# Designing a minibinder against a Nocardioides PRC-barrel protein

A tryptophan on one of the target's helices stands out in this binding site, in the company of leucines and arginine-rich loops. The target is a PRC-barrel domain-containing protein from an unclassified Nocardioides, and the sequence shown may be a single domain of it.

Target: MSGDSDERRENRLEGRIDGALHLLDRQLIDCDGALLGKVDDVELTQVGERLAITAVLTGPAALLARLGGRTGGALVRKWAELKPAEPHRTRPWRIGMEDVDRLDSALHLSVRRDGVLRRDREGHRLSRLTGMAVLGPEGERIGRVLDARFEPGADGSMVLCSLIVGHGRPGSLLGYDRRGDQGPWLVRTVVRRLHRHTVIAGAEAAEISWAESTIRLRERPSEAPAHAFG

Starting binder, 81 residues: MSELTEADKKALQIVADVQKALEDYAKKNGLKFKVEPLGDLGEGQVAKINFYLGDILFRANIYRDPFDKDVAHVLYYLYRL

The binder's first helix lies against that tryptophan, Trp79, while its fourth strand runs along target Gly37 and Lys38. All structures and binding changes here are computed by a model, not measured. Each round edits the parent, meaning the best design so far.

## Round 1: p.Asp68Tyr

What happens when a binder loop aspartate becomes tyrosine?

Prediction: With p.Asp68Tyr, predicted binding is greatly reduced. Binder Asp68 only grazes target Arg113, and the variant cannot be placed reliably on the target, so contacts do not explain the loss. The starting design remains the parent.

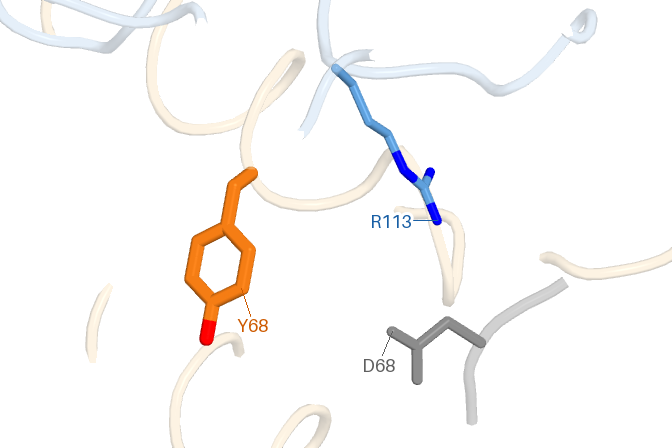
The p.Asp68Tyr variant is overlaid on the parent's pose near target Arg113, with the old side chain gray, the new one orange and target residues blue. Only one of the repeated predictions is pictured each time, with dashes for its possible hydrogen bonds; the text goes by what most predictions agree on, which may be fewer bonds.

## Round 2: p.Leu22Glu

Can glutamate replace a leucine in the binder's first helix?

Prediction: The p.Leu22Glu edit sharply reduces predicted binding and is dropped. Binder Leu22 rests against target Leu75, whereas the variant has no dependable bound arrangement. A likely reason is the cost of pulling a charged group out of water into a nonpolar contact.

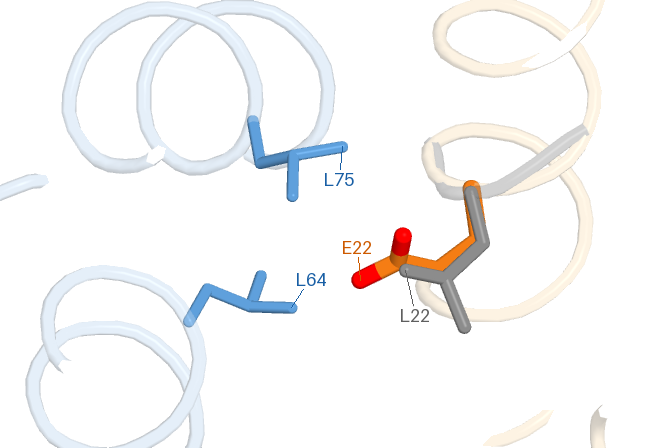
The p.Leu22Glu variant is overlaid on the parent's pose beside target Leu64 and Leu75.

## Round 3: p.Asp68Phe

How does phenylalanine fare at binder position 68?

Prediction: Predicted binding is greatly reduced by p.Asp68Phe, and the parent stays. The variant's placement is again uncertain. Since both aromatic residues fare badly, tyrosine's hydroxyl is unlikely to be the cause. The loop may need aspartate's small size or its negative charge near target Arg113.

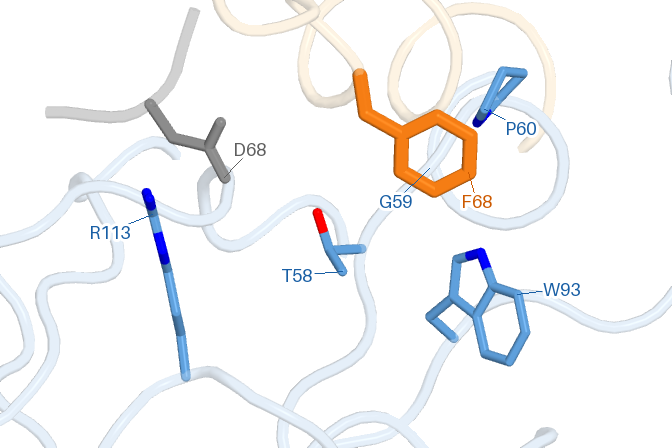
The p.Asp68Phe variant is superimposed on the parent's pose, with target Pro60, Trp93 and Arg113.

## Round 4: p.Leu75His

What does histidine do in place of leucine on the binder's fourth strand?

Prediction: For p.Leu75His, predicted binding is reduced, so leucine stays. Binder Leu75 lies against target Gly37. Histidine keeps that contact and reaches target Lys38, while binder Tyr77 meets target Asp25. These added contacts leave the decline unexplained.

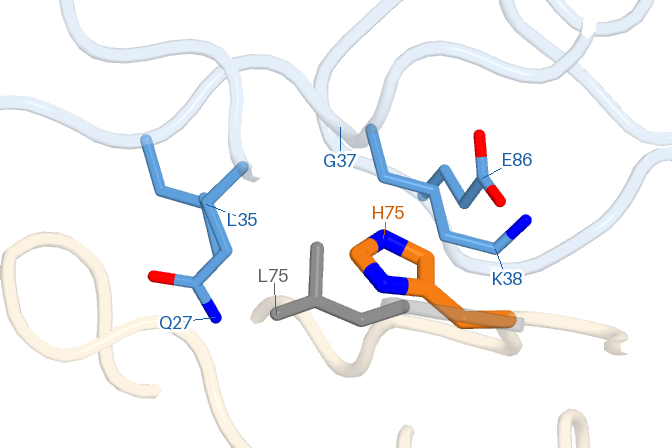
The p.Leu75His edit appears with target Gln27, Leu35, Gly37, Lys38 and Glu86.

## Round 5: p.Val71Ile

Does it matter if a binder loop valine grows by one carbon?

Prediction: Predicted binding is improved by p.Val71Ile, and this variant becomes the parent. Val71 has no lasting contact with the target, whereas Ile71 brushes target Arg113. Binder Tyr77 also settles against target Asp25. With so little direct contact, the benefit may come from the larger nonpolar side chain steadying the loop.

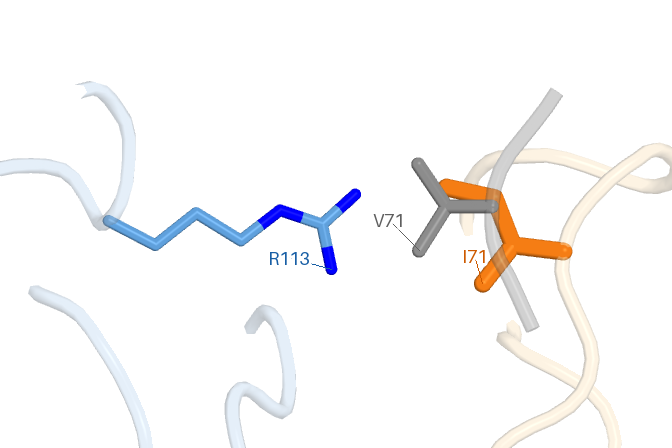
The p.Val71Ile edit is shown beside target Arg113.

## Round 6: p.Ile71Gln

What if the same loop position carries a polar amide?

Prediction: The p.Ile71Gln edit reduces predicted binding, so Ile71 is retained. Glutamine skims target Arg113 much as isoleucine does. Elsewhere, binder Lys48 loses a salt bridge to target Asp181, and binder Tyr63 leaves target Arg179. Together with the valine result, this suggests that nonpolar bulk suits the position.

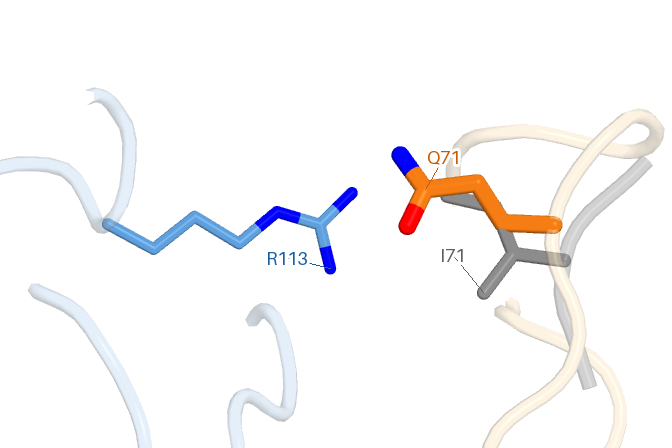
Target Arg113 is drawn next to the p.Ile71Gln edit.

## Round 7: p.Ile14Asp

How does the binder respond to an acid at position 14 of its first helix?

Prediction: With p.Ile14Asp, predicted binding is improved, and the edit joins Ile71 in the parent. Ile14 makes no consistent target contact, but Asp14 forms a salt bridge with target Arg89. Binder Asp17, a helical turn away, also pairs with that arginine and lies against target Leu82.

This attraction appears to outweigh the like charge of nearby target Glu86. The contacts of binder Lys48 and Tyr63 lost in round 6 disappear here too, so they seem dispensable.

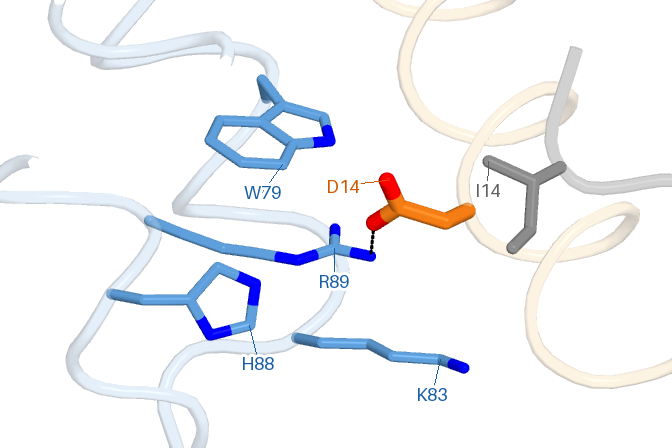
The p.Ile14Asp edit is shown with target Trp79, Lys83, His88 and Arg89.

## Round 8: p.Ala21Glu

What comes of another acid farther along that helix?

Prediction: Predicted binding is reduced with p.Ala21Glu, which is set aside. Binder Ala21 fits against target Lys78 and Trp79. Glutamate forms a salt bridge with Lys78 and touches target Leu82, but gives up Trp79 and approaches the negative charge of target Glu81. Binder Asp14 also loses its bridge to target Arg89, so the new ion pair probably costs more than it returns.

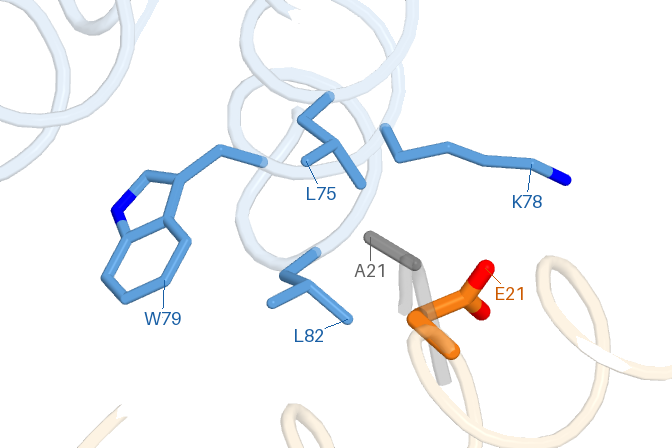
The p.Ala21Glu edit appears among target Leu75, Lys78, Trp79 and Leu82.

## Round 9: p.Val18Phe

What follows when an aromatic ring faces the target's Trp79?

Prediction: The p.Val18Phe edit improves predicted binding and is carried forward with Asp14 and Ile71. Val18, on the binder's first helix, contacts target Trp79. Phenylalanine keeps that contact and extends to target Leu64, plausibly filling nonpolar space that valine is too short to cover.

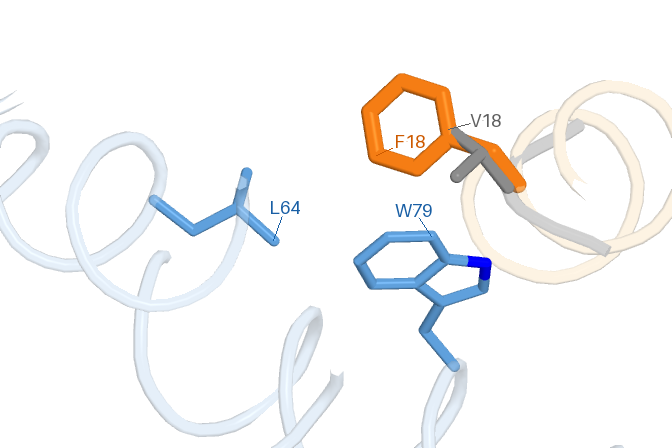
The p.Val18Phe edit is drawn with target Leu64 and Trp79.

## Round 10: p.Phe67His

Does a more polar ring at binder loop position 67 make a difference?

Prediction: Predicted binding is essentially unchanged by p.Phe67His, and the parent stands. Phe67 covers target Gly33 and Ala34, while histidine keeps only Ala34. The glycine contact apparently contributes little.

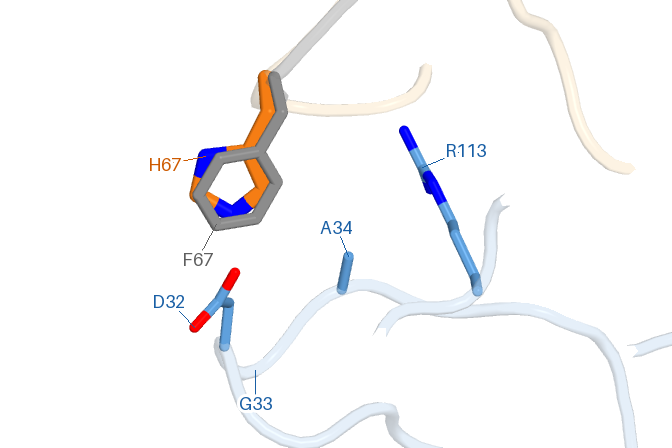
The p.Phe67His edit is shown near target Asp32, Gly33, Ala34 and Arg113.

## Round 11: p.Lys20Gln

What is the effect of removing a positive charge from the binder's first helix?

Prediction: The p.Lys20Gln edit leaves predicted binding about the same and is not kept. Lysine and glutamine both lean on target Leu82, suggesting that this contact relies on the side chain's carbon stem and has no need of a charge.

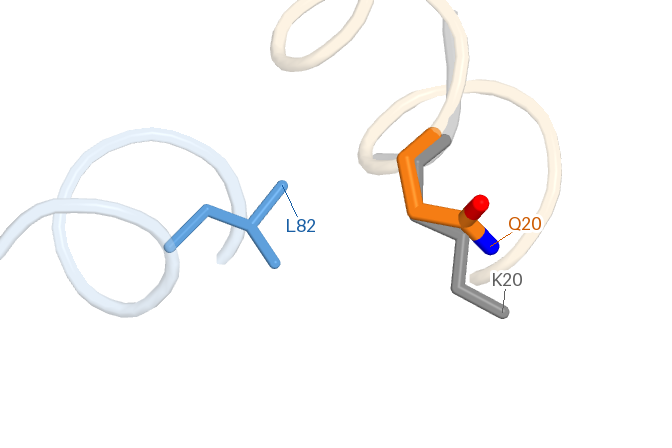
Target Leu82 is shown alongside the p.Lys20Gln edit.

## Round 12: p.Leu75Tyr

How does tyrosine compare with leucine on the binder's fourth strand?

Prediction: Predicted binding holds roughly level with p.Leu75Tyr, so the parent keeps leucine. Tyrosine preserves the contact with target Gly37, hydrogen-bonds to target Gln27 and reaches target Arg179. Binder Pro66 meets target Leu35 and binder Tyr77 hydrogen-bonds to target Asp177, but binder Arg80 parts from target Arg169. The new hydrogen bonds may do little more than replace bonds to water.

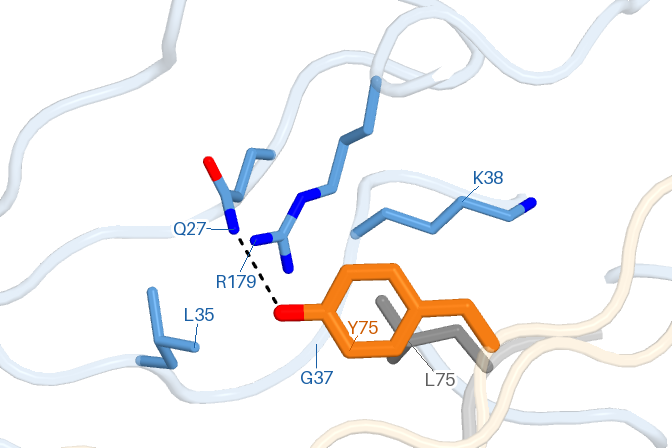
The p.Leu75Tyr edit appears with target Gln27, Leu35, Gly37, Lys38 and Arg179.

## Round 13: p.Tyr52Phe

What if a tyrosine on the binder's second strand loses its hydroxyl?

Prediction: After p.Tyr52Phe, predicted binding is practically unchanged, and the edit is left out. Neither ring stays in contact with the target, which probably explains why the hydroxyl matters so little.

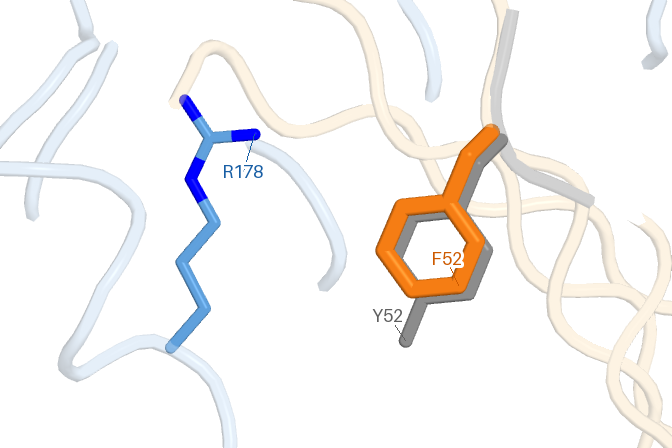
The p.Tyr52Phe edit is drawn with target Arg178.

## Round 14: p.Phe67Ser

What happens when the ring at binder position 67 gives way to a small polar side chain?

Prediction: With p.Phe67Ser, predicted binding stays much the same, and the parent is retained. Serine gives up the loop's contacts with target Gly33 and Ala34 at this position and only grazes target Arg113. Taken with the histidine result, this implies that the ring is optional.

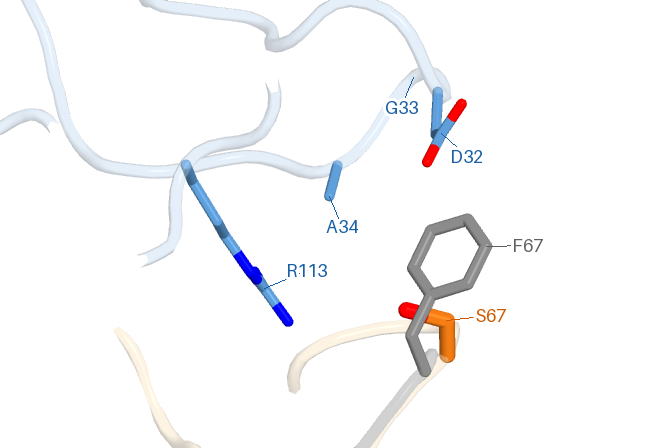
Target Asp32, Gly33, Ala34 and Arg113 are shown with the p.Phe67Ser edit.

## Round 15: p.Leu81Trp

How does tryptophan fare at the binder's C-terminus?

Prediction: Predicted binding is about unchanged for p.Leu81Trp, which is not adopted. Binder Leu81 makes a backbone hydrogen bond with target Arg169. Tryptophan instead rests on target Gly171, and the backbone bond between binder Arg80 and target Leu173 is lost. The new packing may simply offset the lost bonding.

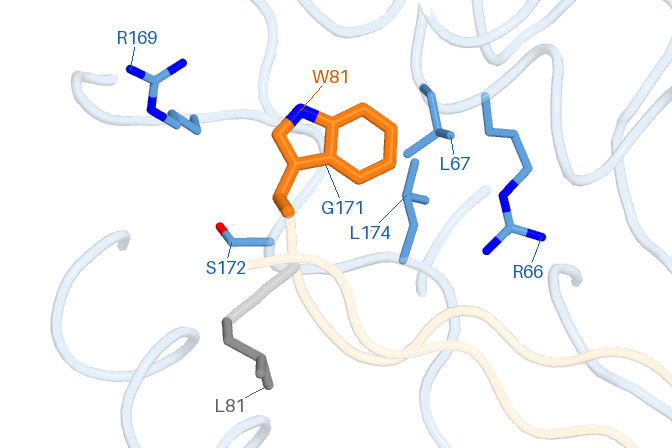
The p.Leu81Trp edit is shown with the parent overlaid on the variant's pose, near target Leu67, Arg169, Gly171 and Leu174.

## The resulting design: p.Ile14Asp/p.Val18Phe/p.Val71Ile

The best design overall carries these three edits, and its predicted binding is greatly improved over the start. Its interface is modelled with confidence.

Final binder: MSELTEADKKALQDVADFQKALEDYAKKNGLKFKVEPLGDLGEGQVAKINFYLGDILFRANIYRDPFDKDIAHVLYYLYRL

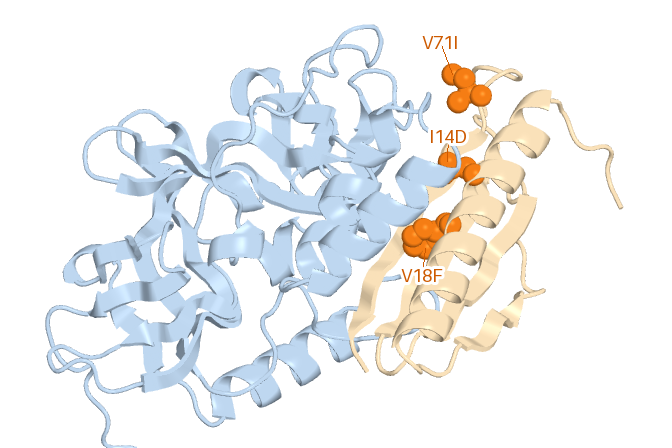
The whole final complex shows the target in pale blue and the binder in pale orange, with the side chains of p.Ile14Asp/p.Val18Phe/p.Val71Ile as orange spheres.

## What does this target want from a binder?

The predictions favor a first helix with an acidic patch followed by a nonpolar face. Binder Asp14 and Asp17 pair with target Arg89, and Asp14 also hydrogen-bonds to target His88. An aromatic ring at binder position 18 spans target Leu64 and Trp79, small Ala21 fits against that tryptophan, and binder Leu22 and Tyr25 cover target Leu75.

In the binder's sheet, Ile56, Phe58 and Leu78 gather around target Leu67, while binder Tyr76 and Arg80 make backbone hydrogen bonds with target Lys38 and Leu173. No round tests these positions. Among those tested, binder position 71 does best with isoleucine, and position 75 accepts leucine or tyrosine. Binder positions 20, 52, 67 and 81 tolerate the substitutions tried.

The predictions disfavor aromatic replacements for binder Asp68, glutamate at 21 or 22, glutamine at 71 and histidine at 75. They also caution against judging an edit by a new salt bridge or hydrogen bond alone, without weighing the contacts it displaces.